User: How can a small helical binder grip a target that sets a greasy helix beside polar, often acidic loops? The target is a DUF3221 domain-containing protein from Eubacteriales.

Target sequence: MKRWLSILAVFGCIVALSGCKNENEKRQAYFNAKVLEINKEYVDVRCIEAFNSGISVDEEFSVTKDVVSAEGVPELNVDDNIRVVFNGDVMESDPLQIGTVYAIYLLDENGEVIPNN

Starting binder: SPEAEKEEEKAEFEFFSRGFKKGLNRILYYIENEVKSAEEAQEIFNTIAAFIDYVLKQAQTEDELKQILYLRNEFYARYAIIDAKKRNQ

Predicted complex (target, then binder):
Amino acid sequence: MKRWLSILAVFGCIVALSGCKNENEKRQAYFNAKVLEINKEYVDVRCIEAFNSGISVDEEFSVTKDVVSAEGVPELNVDDNIRVVFNGDVMESDPLQIGTVYAIYLLDENGEVIPNN
Amino acid sequence: SPEAEKEEEKAEFEFFSRGFKKGLNRILYYIENEVKSAEEAQEIFNTIAAFIDYVLKQAQTEDELKQILYLRNEFYARYAIIDAKKRNQ
Repeated sequence: MKRWLSILAVFGCIVALSGCKNENEKRQAYFNAKVLEINKEYVDVRCIEAFNSGISVDEEFSVTKDVVSAEGVPELNVDDNIRVVFNGDVMESDPLQIGTVYAIYLLDENGEVIPNN
Repeated sequence: SPEAEKEEEKAEFEFFSRGFKKGLNRILYYIENEVKSAEEAQEIFNTIAAFIDYVLKQAQTEDELKQILYLRNEFYARYAIIDAKKRNQ
């Protein structure tokens, strides 16, 4: 009498056989951007590298500074290069809006993440 | 008891629905981010669409049917956006 559980098990096999092994349950995406303007609750950015985030290079939009990470957001300055890590949700409004932001990191001169601590 | 059996089946479907939604979202993420070919993406979509049709036929209550239709419609809508982006490159 566990009909629905059996159907779910078959579905799980189909998902596994299609090669969907990465953890989309965590739903993390990221992109690199340049800081254009800094405001109290958000920062205006331009995307410089998309990394399959669903955001176009050169797109300009606002990113919240109220991030999930307990480390918060590092001190940002105009023209800083940053990496924004978010839940992968992109609303194609004008300006573009993104979903939950998990963290913002500064990038070094080699484009690598500088840890927040 | 008959009332307990109804509640157990409702709980079983709710567990199924949550797992099914999660798996559909995982497939959309994979198609969007890991599948480069629009033709390959379409093949994956067609396979999942056929399975959704099978799941629809298994619904026994109006609540089950409404929930499965909602998930199908969301999956189709999100896939259509992904497909358009792949074909416009």

Model: It has to bury the hydrophobic surface while finding partners for any polar groups it covers. All structures and binding effects here are computed, not measured. Each mutant is compared with the template, the best design so far.

User: Binder Phe51 packs against target Ile7, Val10, Phe11 and Ile14. What does p.Phe51Trp do?

Model: The mutant ranks lower, so Phe51 stays. The model cannot place it reliably, though the larger indole may be too bulky for this patch.

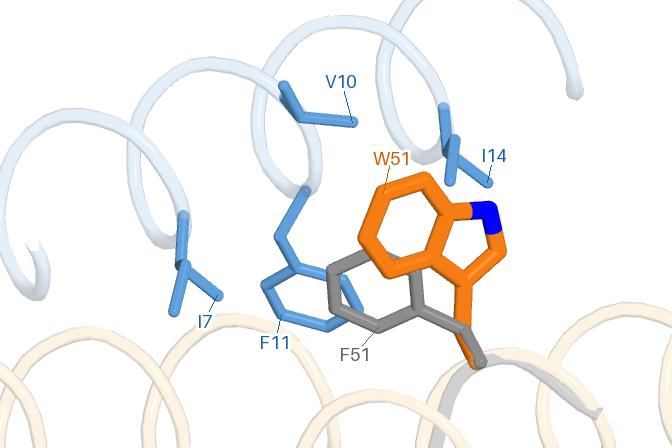
Close-up of p.Phe51Trp with target Ile7, Val10, Phe11 and Ile14, showing the old side chain in gray, the new in orange and target residues in blue. These views use one predicted model apiece and draw its polar contacts as dashes; the text counts only contacts that most of the models share.

User: What about p.Lys22Glu/p.Glu32Leu? Neither original residue has a lasting target contact.

Model: Predicted affinity rises sharply, and this becomes the template. In a shifted pose, Glu22 forms a salt bridge with target Lys26 and hydrogen-bonds to Thr100, while Leu32 packs against target Met91 and Glu92. Binder Lys21 also pairs with target Asp66. Charge matching and hydrophobic burial may both contribute.

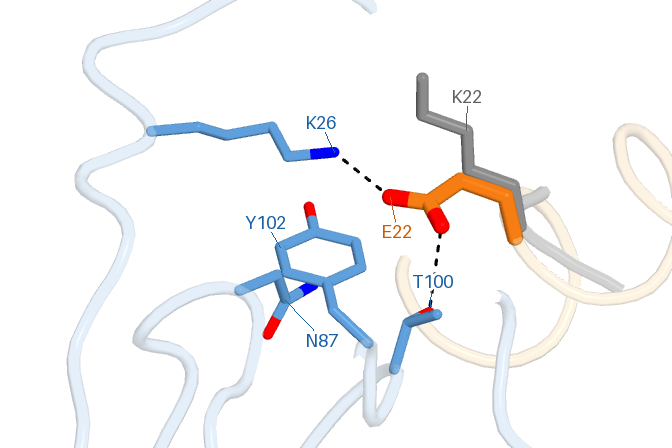
p.Lys22Glu with target Lys26, Asn87, Thr100 and Tyr102.

User: Binder Leu28 only grazes target Met91. How does p.Leu28Phe fare?

Model: It ranks far lower and is dropped. No dependable pose emerges, so poor accommodation of the ring is only a guess.

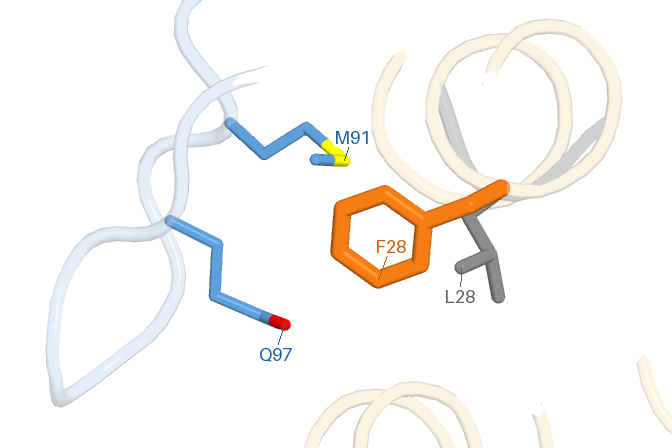
p.Leu28Phe with target Met91 and Gln97.

User: And p.Lys21Arg/p.Arg78Ala? Lys21 pairs with target Asp66, and Arg78 hydrogen-bonds to target Gln97 and the Ile98 backbone.

Model: The pair is expected to reduce affinity greatly and is discarded. The binder shifts, Arg21 has no stable partner, and Ala78 merely brushes target Gln28. Hydrogen bonds to target Thr100 also vanish. Losing these polar anchors probably matters, but either mutation could be responsible.

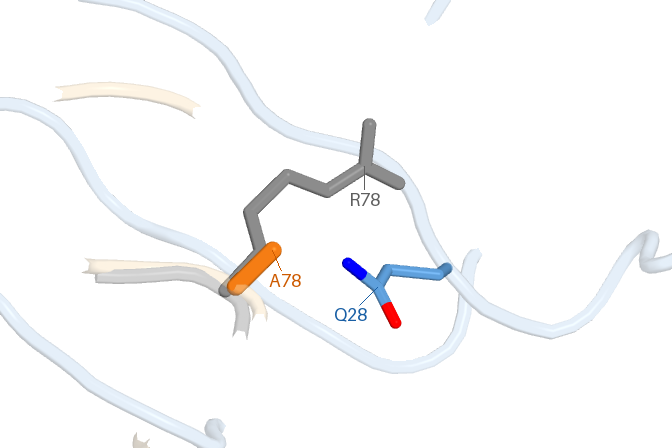
p.Arg78Ala with target Gln28.

User: Take p.Leu28Met/p.Tyr70Arg. Leu28 skims target Met91, while Tyr70 lies against target Glu41 and Asp66.

Model: By the model, this mutant is much less likely to bind, so the template stands. Met28 packs against target Met91, but Arg70 scarcely reaches Glu41. Those acids may suit a flat ring better than a flexible cation, although the two mutations are not separated.

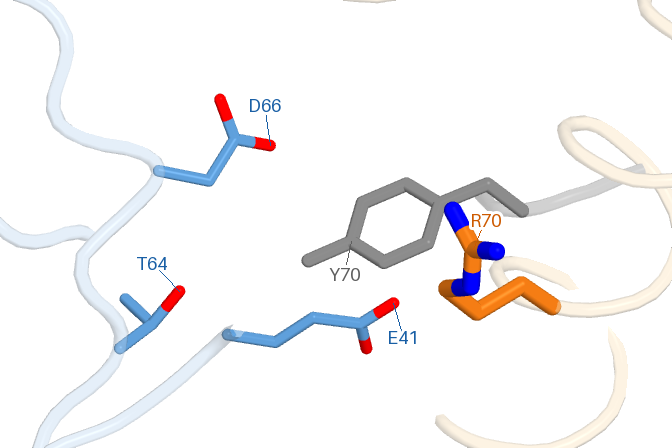
p.Tyr70Arg with target Glu41, Thr64 and Asp66.

User: Binder Glu64 packs against target Trp4 and hydrogen-bonds to it. What happens with p.Glu64Val?

Model: Predicted affinity falls, and Glu64 is retained. Valine still touches the tryptophan but cannot accept its hydrogen bond, which likely explains the loss.

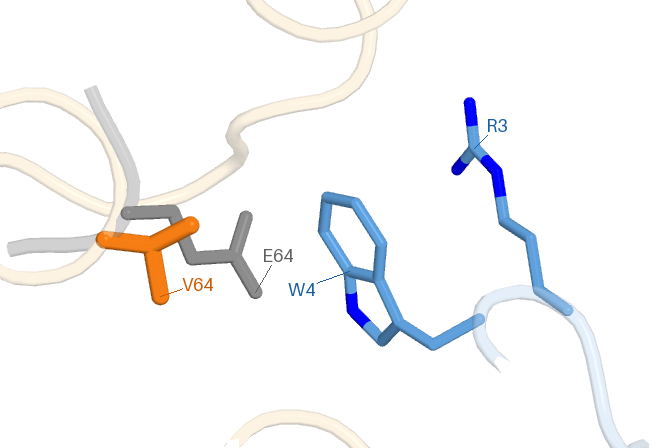
p.Glu64Val with target Arg3 and Trp4.

User: Binder Asn25 hydrogen-bonds to target Thr100. How does p.Asn25His compare?

Model: It ranks far higher and becomes the template. Histidine keeps the hydrogen bond and adds packing against target Gly99 and Thr100, so its polar ring seems to do two jobs. Elsewhere, binder Arg18, Arg26 and Gln67 gain contacts with target Val68, Asn22 and Asp66, respectively, while binder Arg78 loses its hydrogen bonds to target Gln97.

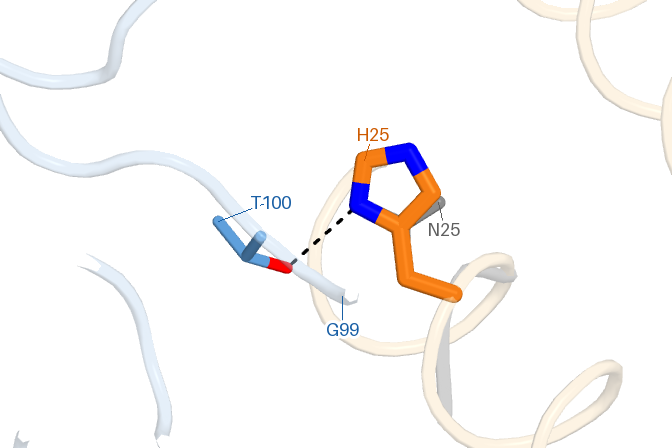
p.Asn25His with target Gly99 and Thr100.

User: What of p.Arg26Ala/p.Thr47Arg? Arg26 packs against and hydrogen-bonds to target Asn22, and Thr47 lightly contacts target Ile14.

Model: Predicted affinity drops steeply, and neither is kept. Ala26 only brushes target Cys20, and Arg47 finds no regular partner. The lost polar contact, a charge near the greasy helix, or both could be the cause.

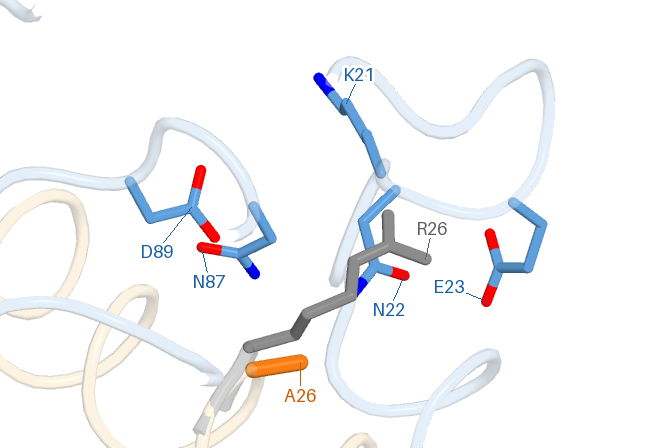
p.Arg26Ala with target Lys21, Asn22, Glu23, Asn87 and Asp89.

User: Binder Gln67 hydrogen-bonds to target Asp66. What does p.Gln67Arg do?

Model: It is expected to enhance affinity and joins the template. A salt bridge replaces the neutral hydrogen bond, plausibly a better match for the carboxylate. Binder Glu9 also regains a salt bridge with target Arg3.

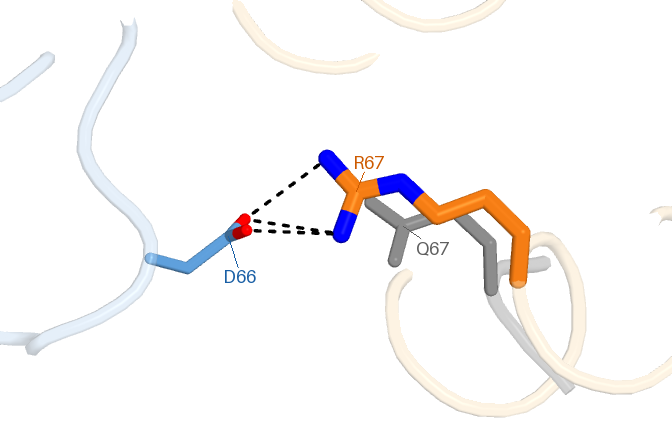
p.Gln67Arg with target Asp66.

User: Binder Leu32 rests on target Met91 and Glu92. What about reverting it with p.Leu32Glu?

Model: The reversion ranks far lower, so leucine stays. Glu32 makes no lasting contact, the pose moves, and binder Lys21 loses target Asp66. This isolates position 32 as important, probably because leucine covers the methionine, whereas glutamate brings like charge toward target Glu92.

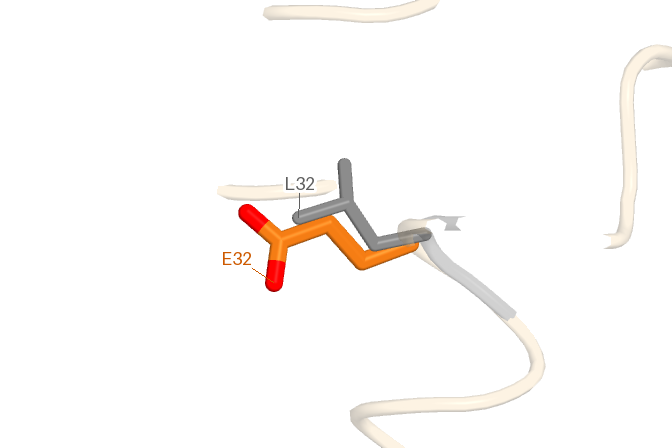
Close-up of p.Leu32Glu, with no target residue near enough to be drawn.

User: Consider p.Arg18Lys/p.Arg26Asn. Arg18 packs against target Val68, and Arg26 against target Asn22, also bonding to its backbone.

Model: The model finds this mutant less likely to bind, and both arginines remain. Lys18 hardly touches target Val68, and Asn26 hydrogen-bonds to target Lys26 instead. Shorter reach at either position may be the reason.

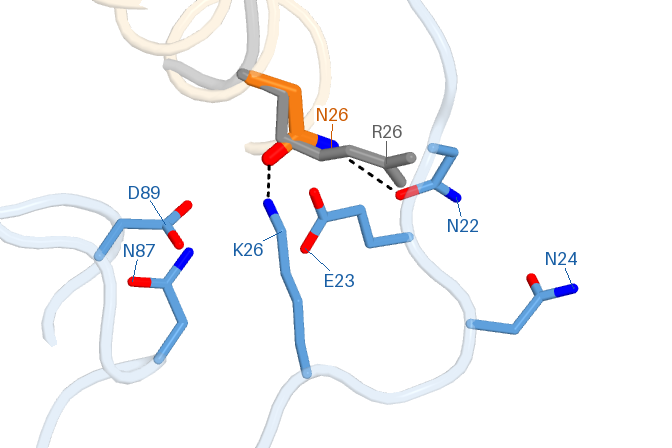
p.Arg26Asn with target Asn22, Glu23, Asn24, Lys26, Asp89 and Asn87.

User: And p.Ile27Thr/p.Glu74Arg? Ile27 packs against target Phe11 and Val15, while Glu74 grazes target Thr64.

Model: Predicted affinity falls a long way, leaving the template unchanged. Thr27 only skims target Val15 and Cys20, Arg74 has no steady partner, and binder Arg67 and Tyr70 lose target Asp66. A smaller, polar residue plausibly suits the greasy helix poorly, but Arg74 may share the blame.

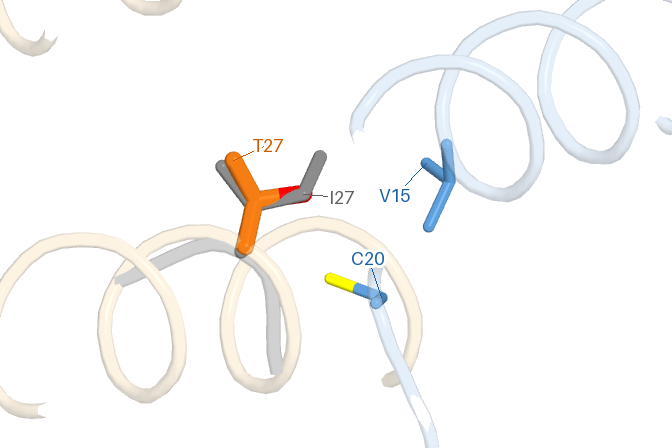
p.Ile27Thr with target Val15 and Cys20.

User: With binder Arg18 lying against target Val68, how does p.Arg18Glu fare?

Model: It ranks far lower and is set aside. Glutamate still packs against that valine, so the contact alone does not explain the result. Negative charge near target Asp66 may be unwelcome.

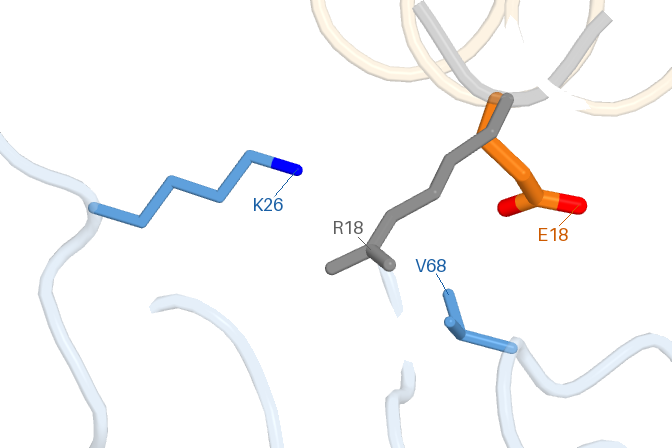
p.Arg18Glu with target Lys26 and Val68.

User: What does p.Lys21Arg do alone? Lys21 makes a salt bridge and a backbone hydrogen bond with target Asp66.

Model: A large reduction in affinity is expected, so lysine stays. Arginine keeps both interactions, which leaves the loss largely unexplained. Binder Arg18 and Glu22 stop packing against target Val68 and Thr100, hinting that the broader guanidinium disturbs its neighbours. This mutation could also have hurt the earlier mutant containing Ala78.

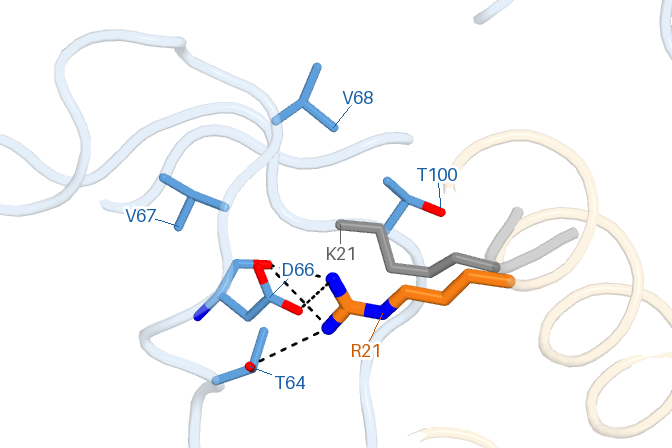
p.Lys21Arg with target Thr64, Asp66, Val67, Val68 and Thr100.

User: Binder Phe51 still covers target Ile7, Val10, Phe11 and Ile14. What about p.Phe51Ile?

Model: Predicted affinity falls, and Phe51 remains. Isoleucine makes only glancing contact with target Phe11 and Ile14. Since tryptophan also ranks lower, the patch seems to favor phenylalanine's size and shape.

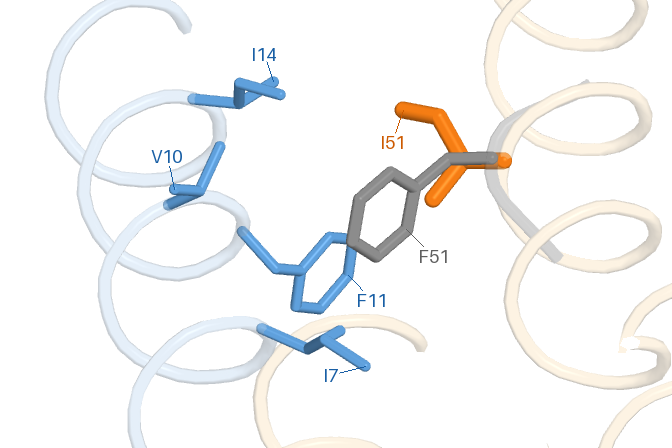
p.Phe51Ile with target Ile7, Val10, Phe11 and Ile14.

User: Binder Leu71 just brushes target Asp66. What happens with p.Leu71Val?

Model: This mutant ranks lower and is not adopted. Val71 has no lasting target contact, and binder Arg67 loses its salt bridge with target Asp66. Leucine may help position that arginine.

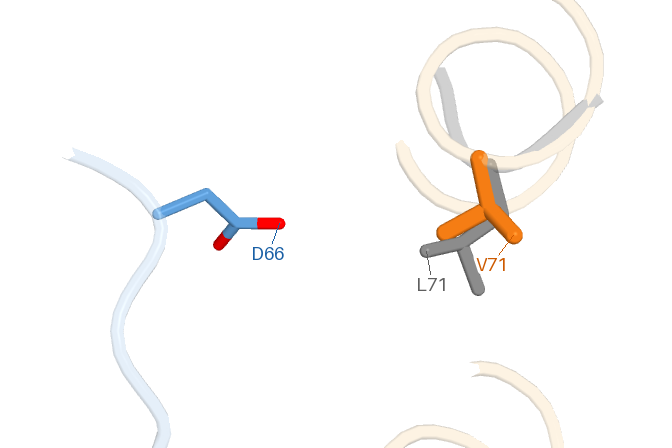
p.Leu71Val with target Asp66.

User: Which design comes out best, and what does this target want?

Model: The best carries p.Lys22Glu/p.Asn25His/p.Glu32Leu/p.Gln67Arg. It ranks far higher than the start, with a confidently predicted interface.

Its sequence: SPEAEKEEEKAEFEFFSRGFKEGLHRILYYILNEVKSAEEAQEIFNTIAAFIDYVLKQAQTEDELKRILYLRNEFYARYAIIDAKKRNQ

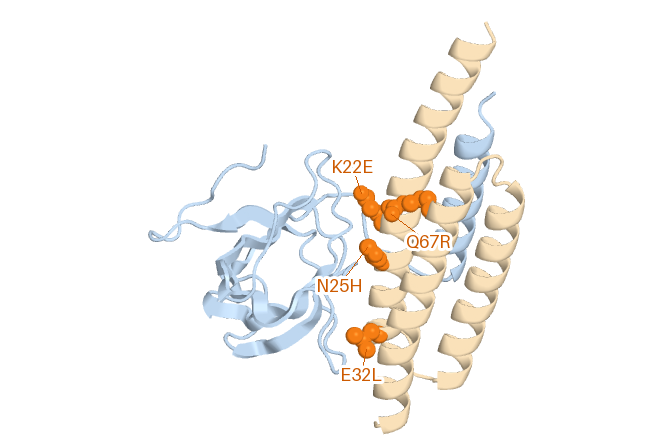
The final complex, with the target pale blue, the binder pale orange and side chains that differ from the start as orange spheres.

The predictions favor well-fitted hydrophobic side chains along the target's greasy helix. Binder Phe13, Phe15, Phe16, Phe20, Leu24, Ile27 and Phe51 cover it from target Trp4 to Val15, while binder Glu64 supplies a hydrogen bond to target Trp4.

At the loops, they favor binder Leu32 against target Met91 and Glu92, and the polar ring of binder His25 on target Thr100. Target Asp66 is best served by positive charge, specifically binder Lys21 and Arg67, with binder Tyr70 alongside. Binder Arg18 and Arg26 are worth keeping against target Val68 and Asn22, though the evidence for Arg26 comes only from paired mutations.

They disfavor glutamate at binder positions 18 and 32, phenylalanine at 28, valine at 64 or 71, and either tryptophan or isoleucine at 51. Even arginine for Lys21 is predicted to be costly, so matching the charge is not enough.